Designing a minibinder for an ArsR-type helix-turn-helix protein

The target is an HTH ArsR-type domain-containing protein, and the sequence shown may be just one domain of it.

Target sequence: MRAVQAAKIFAAMASEPRLKILAYLSKSTMTAGEIAERFDMAKPSLSKHLSILENAGLISSVKKGKFIHYSIVEEHIVNSLDGYLQEVCPTRKPLREESAAKAKSDVED

Starting minibinder, 82 residues: DSIGEKAFERLKKQGIPVTKGGFLFVIFIRIKYARKKAKKKDKELYKKLKKLEKRAEKLMEKEDIDEEDIFDVFEDYFDLMN

Predicted starting complex, target first:
């Protein structure tokens, strides 16, 4: 599941427009209209890009009044890829092990 | 042979469609996440992570990003977190 999830995340980011959308959303929550003001691509393409990002779990949406507000989901990005980082990086606690006790992570605060 | 290069190559070896831009963005978000956690716990780490975050952000604005610069940011991140 880690590889499938990582593949989905990176496929969603394999697009210059989608990376730009993510960069904007990394700074603040925005509506589609606010994103469109900063972008020079066709508006039907923006809606498709937002759908792709949401389906990958990289952004979420909440209706506030008449408008839908989009936010980046930083925790999903971090959590989905930490396994690969742990395998090559000795600075984290032990790699996720096959043992059920280790699969839940020890306290890491 | 850097830690960042190893992570990047491992993703590619598994058939994951990682790009330079996508990898840099993941690193940027990891740095930002760590900076937010450090804000009330470690003032010096927070400041160093904030500077590194801005460095990653500037790289993201370049049209042709050098892989070595991406891996340098990743290496510096690990040095800060050790």
């Amino acid at each position: 599941m880690r590889a499938v999830q990582a593949a989905k995340i990176f496929a969603a980011m394999a697009s210059e427009p989608r990376l730009k959308i993510l960069a904007y959303l990394s700074k603040s929550t925005m509506t589609a209209g606010e994103i469109a003001e900063r972008f020079d691509m066709a508006k039907p393409s923006l809606s498709k890009h937002l759908s792709i990002l949401e389906n990958a779990g990289l952004i979420s949406s909440v209706k506030k009044g008449k408008f839908i507000h989009y936010s980046i989901v930083e925790e999903h990005i971090v959590n989905s890829l930490d396994g690969y980082l742990q395998e090559v990086c000795p600075t984290r606690k032990p790699l996720r092990e096959e043992s059920a006790a280790k699969a839940k992570s020890d306290v890491e605060d | 042979d850097s830690i960042g290069e190893k992570a990047f190559e491992r993703l590619k070896k598994q058939g994951i469609p990682v790009t330079k831009g996508g990898f840099l963005f993941v690193i940027f978000i990891r740095i930002k996440y760590a900076r937010k956690k450090a804000k009330k716990k470690d003032k010096e780490l927070y400041k160093k992570l904030k500077k590194l975050e801005k460095r990653a952000e500037k790289l993201m604005e370049k049209e042709d990003i050098d892989e070595e610069d991406i891996f340098d940011v990743f290496e510096d991140y690990f040095d800060l977190m050790n």

The site is mostly helical. It includes a hydrophobic surface formed by target Phe10, Met13, Leu19, Leu22, Ile77, Leu81, Tyr84 and Leu85, with charged Lys27, Glu74 and Asp82 nearby. All structures and outcomes here are computed rather than measured, so read every effect on binding as a prediction. Each mutant carries replacements in the binder and is compared with the best design so far.

1. What does Leu11Gly + Gly22Trp + Lys32Asn do to the starting design? Prediction: It is far less likely to bind, by the model. Originally, Leu11 in helix 1 rests against target Phe10 and Tyr84, while helix 2 residues Gly22 and Lys32 only graze the target. The mutant has no reliable placement, so its contacts are unknown. Stripping away a hydrophobic side chain or wedging tryptophan into a tight space could each be responsible.

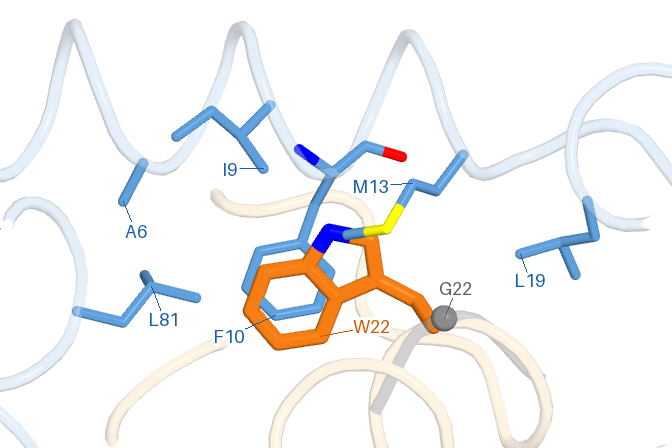
Gly22Trp, laid onto the earlier pose near target Phe10, Met13 and Leu19, with the old side chain gray, the new one orange and target residues blue. The close-ups each come from a single predicted structure, whose polar contacts are dashed; the text follows the consensus of the predictions, so the two can differ.

2. How does Arg10Ile fare? Prediction: It is tolerated, with essentially no change. This helix 1 position exchanges contact with target Tyr84 for contact with Glu87, and binder Ile3 loses target Cys89. The arginine has no salt bridge to the target to give up, which may explain why its charge is dispensable.

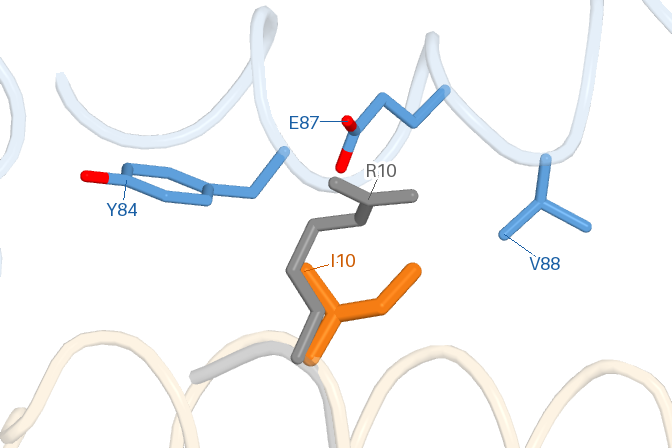
Arg10Ile beside target Tyr84, Glu87 and Val88.

3. What follows from Arg10Val + Phe23Glu + Phe28Ala? Prediction: Affinity is expected to decrease sharply. The binder moves, and Val10 loses touch with the target. In helix 2, Glu23 hydrogen-bonds to target Tyr84, where phenylalanine only brushed Phe10, and Ala28 gives up a faint contact with target Ser26. Placing a charge beside a hydrophobic surface may cost more than the hydrogen bond repays, and removing two aromatic rings could weaken the binder's own packing.

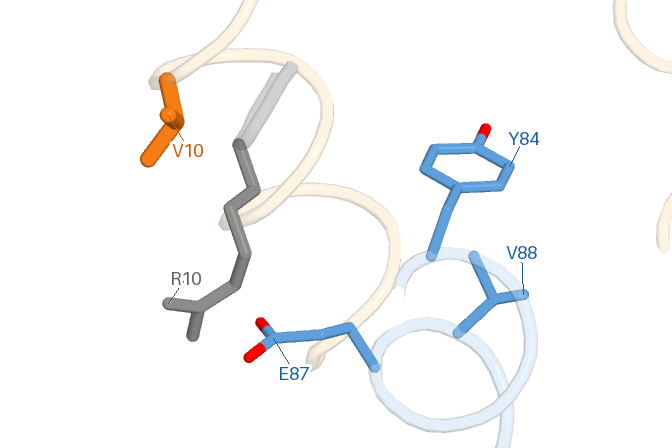
Arg10Val with target Tyr84, Glu87 and Val88.

4. What is the effect of Lys6Val + Gln14Leu + Phe25Tyr? Prediction: This is a poorer predicted binder. Val6 in helix 1 reaches target Pro90, while Leu14 in the following loop stays against target Tyr84 but cannot keep glutamine's hydrogen bond. Tyr25 in helix 2 gains hydrogen bonds to target Ser26 and the Leu22 backbone, yet loses Ile72. The new polar contacts apparently fail to offset the losses.

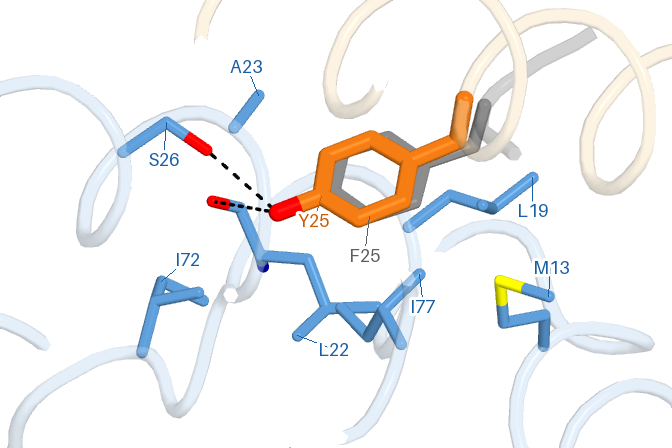
Phe25Tyr among target Met13, Leu19, Leu22, Ser26 and Ile72.

5. What about Ile16Pro + Val26Met + Asp66Ser? Prediction: The set is expected to be harmful. Loop residue Ile16 spans target Ala6, Ala7, Phe10 and Tyr84, whereas proline keeps only Ala7. Met26 in helix 2 adds target Ile77 and Ser80 to valine's contacts, but the binder shifts and its Pro17 loses target Ala7 and Ala11. Position 66 stays off the interface. A loosened loop is a plausible cause.

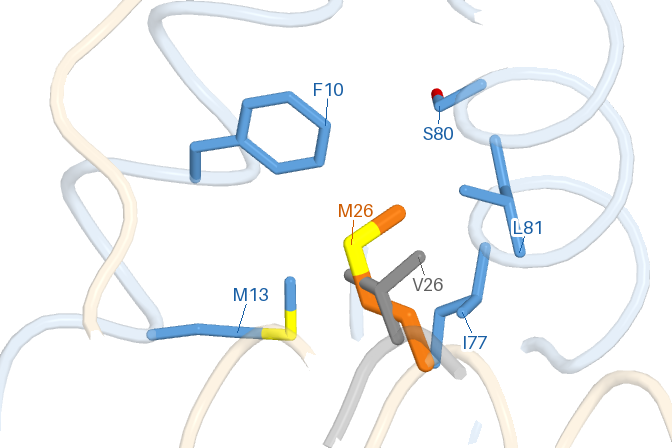
Val26Met amid target Phe10, Met13, Ile77, Ser80 and Leu81.

6. Does Ile29Val make a difference? Prediction: The replacement looks harmless in the model, with no clear gain. Valine in helix 2 keeps both of isoleucine's partners, target Glu74 and Ile77, and binder Lys32 settles against Glu74. A branched hydrophobic side chain one carbon shorter seems sufficient.

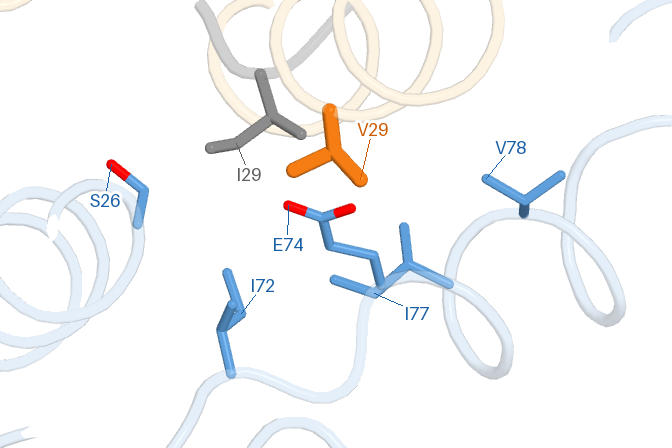
Ile29Val near target Glu74 and Ile77.

7. How does Ile3Ala + Thr19Ser + Lys32Arg compare? Prediction: Modelled affinity stays about level. Arg32 turns lysine's glancing contacts into a salt bridge with target Glu74 and a hydrogen bond to the Ser26 backbone. Meanwhile, Ala3 in helix 1 loses target Cys89, and Ser19 in the loop loses target Ala14. Gains and losses may cancel, or each may simply matter little.

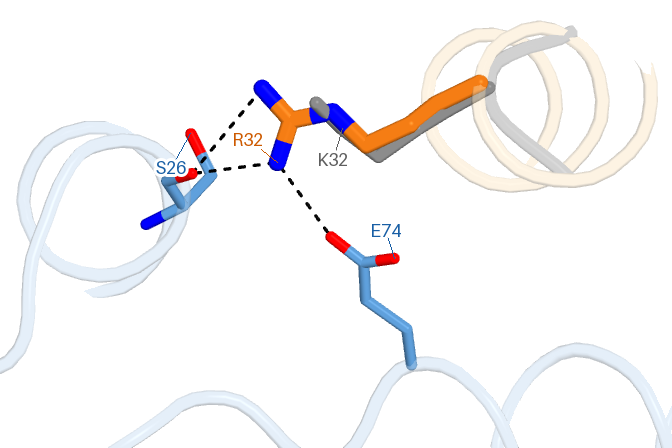
Lys32Arg with target Ser26 and Glu74, the old binder laid onto the new pose.

8. What comes of Gln14Tyr + Gly22Trp + Phe74Leu? Prediction: The combination is expected to be severely damaging. It alters Gln14, which hydrogen-bonds to target Tyr84, and Phe74 in helix 4, which lies against target Leu85 and Cys89. The model finds no dependable bound arrangement. Both mutants with Trp22 behave this way, suggesting crowding near target Phe10 and Met13, though neither tests it alone.

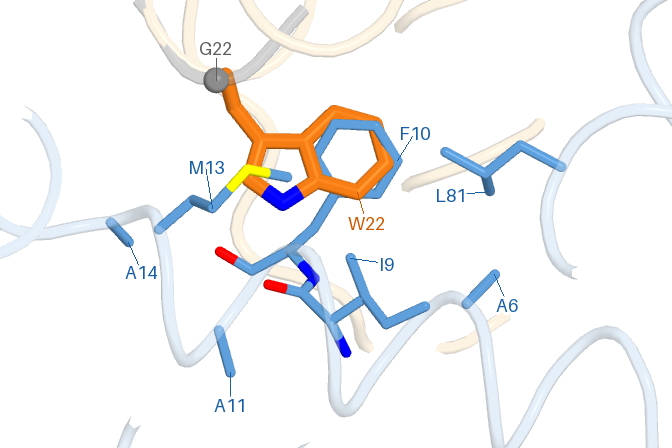
Gly22Trp, laid onto the earlier pose beside target Phe10, Met13 and Ala14.

9. Where does Ile3Leu + Leu11Ala + Gly22Met lead? Prediction: It gives a much poorer predicted binder. Met22 does contact target Phe10, Met13 and Ala14, but the binder is displaced. Leu3 leaves target Cys89, and Ala11 loses Tyr84 and only skims Phe10. As with tryptophan, bulk at position 22 may hold helix 2 away from its seat, although shrinking Leu11 could also contribute.

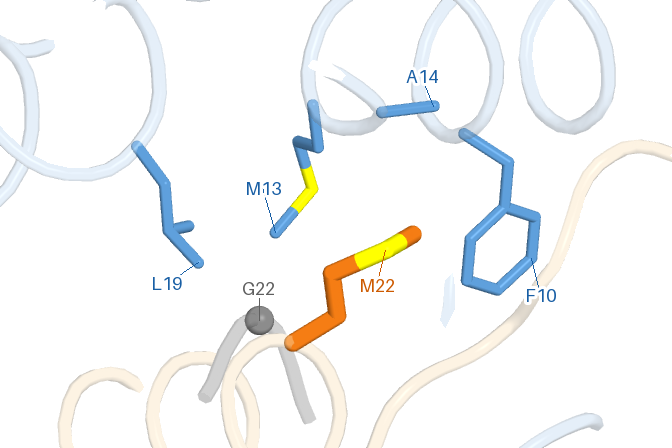
Gly22Met by target Phe10, Met13, Ala14 and Leu19, the old binder laid onto the new pose.

10. What happens with Leu11Gln + Val18Leu + Arg30Ser? Prediction: There is a large decrease in computed affinity. Polar Gln11 loses target Phe10 and Tyr84, while Leu18 in the loop keeps Phe10. Ser30 in helix 2, short and uncharged, forfeits arginine's salt bridge to target Asp82 and its contact with Leu85. Losing both a hydrophobic anchor and a charge pair probably explains the drop.

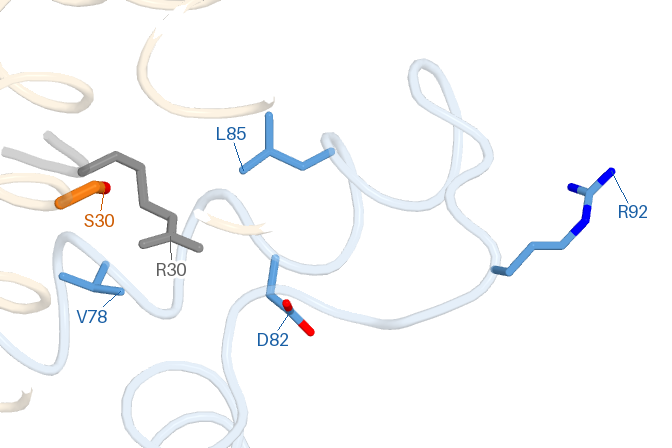
Arg30Ser near target Val78, Asp82 and Leu85.

11. Does Phe78Met change anything? Prediction: It is predicted to be tolerated, leaving the starting design in place. Phenylalanine in helix 4 touches target Cys89, while flexible methionine merely grazes Thr91. In this arrangement the ring appears to contribute little.

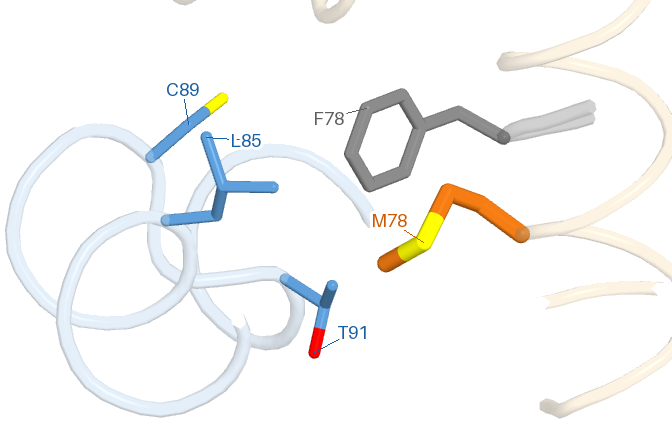
Phe78Met alongside target Leu85, Cys89 and Thr91.

12. What results from Ile3Leu + Arg10Ile + Glu67Ala? Prediction: Predicted affinity increases, and this mutant becomes the best design so far. The binder repositions so that helix 1 meets a later stretch of the target. Leu3 trades target Cys89 for Arg92, Leu95 and Arg96, and Ile10 lies against Thr91 and Leu95. Binder Ala7 gains target Thr91 and Arg92, and binder Leu11 exchanges Tyr84 for Val88. Position 67 in helix 4 makes no lasting contact before or after. The broader hydrophobic contact may help, but Arg10Ile alone is neutral and no single replacement can be credited.

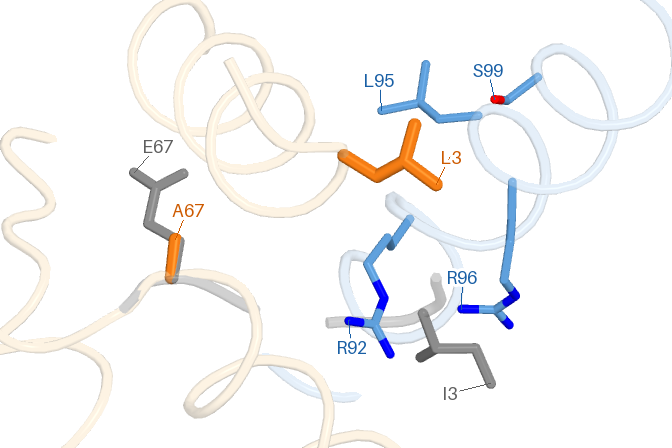
Ile3Leu and Glu67Ala with target Arg92, Leu95 and Arg96, the old binder laid onto the new pose.

13. On this new background, what does Phe78Trp do? Prediction: The replacement is predicted to be damaging. Phe78 now touches target Leu85, Gln86 and Cys89, and tryptophan retains only Gln86. Binder Leu3 also loses target Leu95. The larger ring probably fits poorly here, unlike the slimmer methionine tolerated in the earlier arrangement.

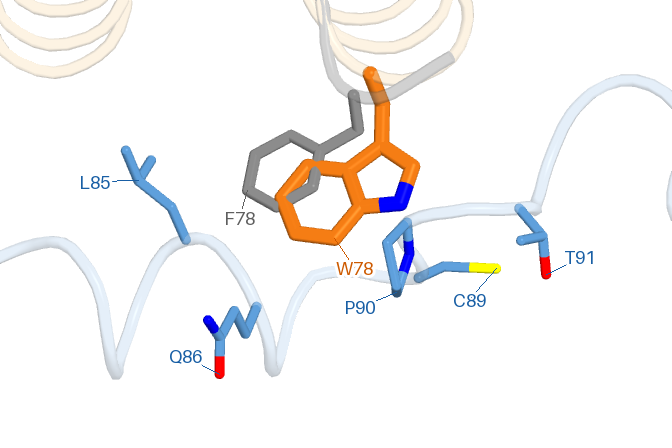
Phe78Trp next to target Leu85, Gln86 and Cys89.

14. What does Phe74Leu do by itself? Prediction: It is advantageous in the model and is carried forward. Leucine keeps target Leu85 and Cys89 but gives up Val88. Binder Phe23 gains target Leu85 and binder Glu75 gains Cys89, although a few contacts with Thr91 and Arg92 disappear. The smaller hydrophobic side chain may let its neighbors settle closer. Its presence in mutant 8 shows how companions can mask a useful replacement.

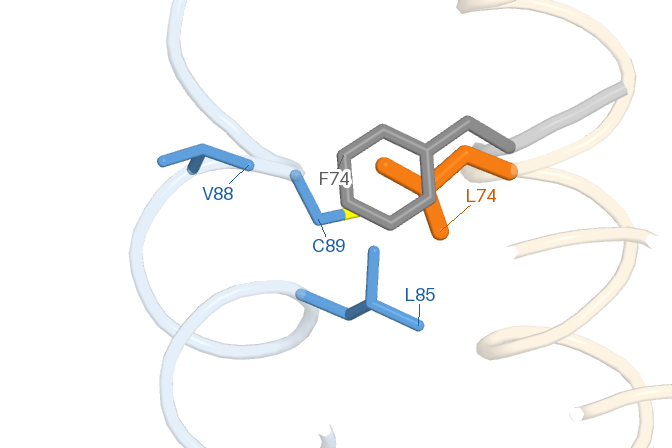
Phe74Leu against target Leu85, Val88 and Cys89.

15. How does Ala7Val + Val18Gln + Ile70Val perform? Prediction: The model makes binding much less likely. Val7 keeps target Arg92 but loses Thr91. Gln18 leaves target Phe10 for Ala11 and Ala14, both of which binder Pro17 now fails to reach, and Pro17 also loses target Ala7. Position 70 in helix 4 remains clear of the target. A polar side chain may unsettle the loop's hydrophobic grip.

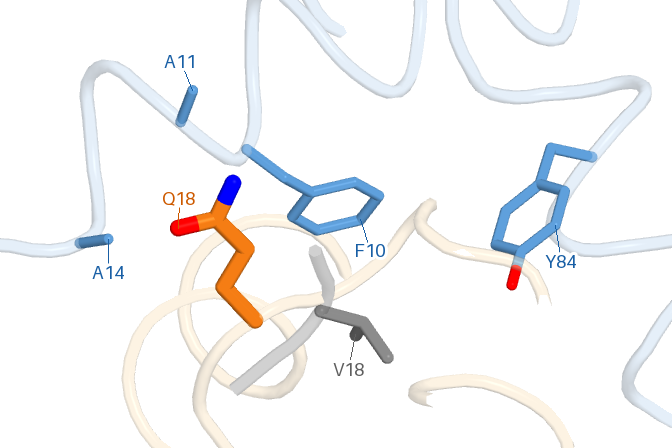
Val18Gln near target Phe10, Ala11 and Ala14.

16. And Ala7Val + Gly21Arg + Phe71Met? Prediction: Expected affinity decreases. Val7 loses target Thr91 and Arg92, just brushing Val88. Arg21 in helix 2, like glycine, hardly reaches target Leu19. Met71 in helix 4 touches target Val88 in place of Arg92, whose flat charged group can suit an aromatic partner. Both Val7 mutants lose Thr91, hinting that alanine's small size matters.

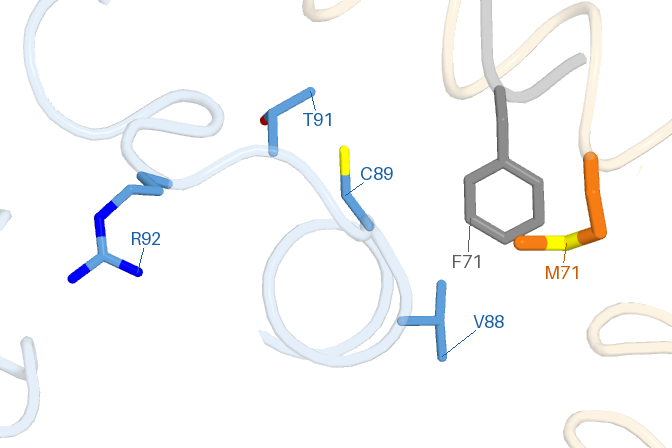
Phe71Met with target Val88 and Arg92.

17. What is the outcome of Val18Gln + Phe71Met + Phe78Leu? Prediction: The set is expected to be very harmful. Gln18 keeps only a trace of contact with target Phe10, and binder Pro17 again loses target Ala7. Met71 touches both target Val88 and Arg92, while Leu78 keeps Cys89 but loses Leu85 and Gln86. Both Gln18 mutants fare very badly, which casts suspicion on that replacement without isolating it.

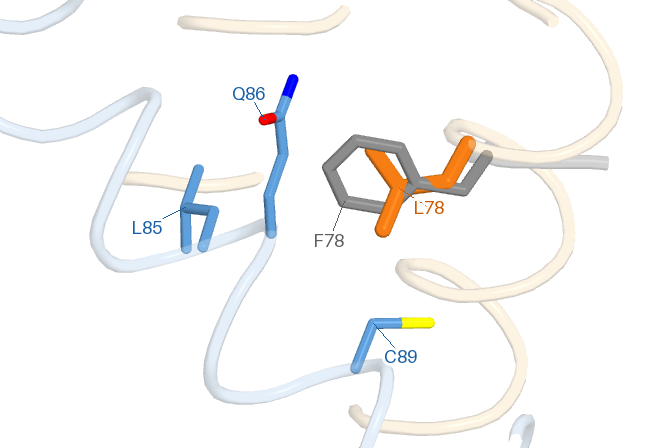
Phe78Leu beside target Leu85, Gln86 and Cys89.

The best design overall is mutant 14, carrying Ile3Leu + Arg10Ile + Glu67Ala + Phe74Leu. It is a far better predicted binder than the start, and its interface is modelled with confidence.

Final sequence: DSLGEKAFEILKKQGIPVTKGGFLFVIFIRIKYARKKAKKKDKELYKKLKKLEKRAEKLMEKEDIDAEDIFDVLEDYFDLMN

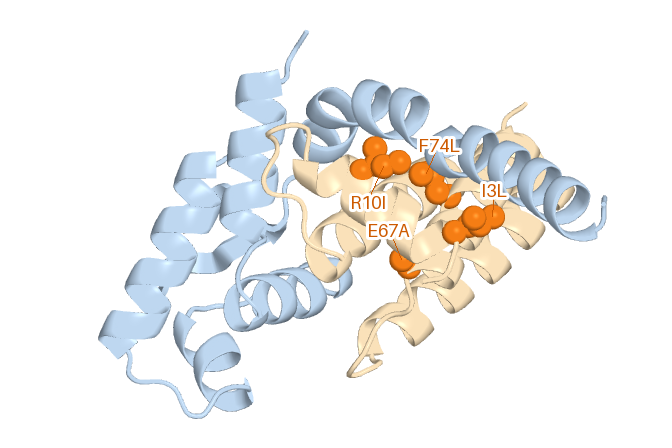
The final complex, with the target pale blue, the binder pale orange and side chains that differ from the start as orange spheres.

What does this target want from a binder? The predictions favor a broad hydrophobic face. Binder Ile16, Pro17 and Val18 cover target Phe10, while binder Phe23, Phe25, Val26 and Ile29 cover the surface that includes Met13, Leu22, Ile77, Leu81 and Leu85. Valine also serves at position 29 in the starting design. Binder Leu3, a small Ala7, Ile10 and Leu11 extend the interface along the target from Val88 to Arg96. Against target Leu85 and Cys89, the model prefers leucine to phenylalanine at binder position 74, and phenylalanine to tryptophan at 78.

Complementary charges surround this face. Binder Arg30, Lys36 and Glu57 pair with target Asp82, Glu74 and Lys27, respectively, and binder Glu68, Asp72 and Glu75 pair with target Arg92.

The predictions argue against bulk at binder position 22, small or polar residues at 11, polar residues at 18 and 23, proline at 16 and loss of Arg30. These warnings come from combined replacements, so each remains an inference. Added hydrogen bonds bring no predicted gain in these mutants, and the model favors keeping the hydrophobic surfaces closely fitted.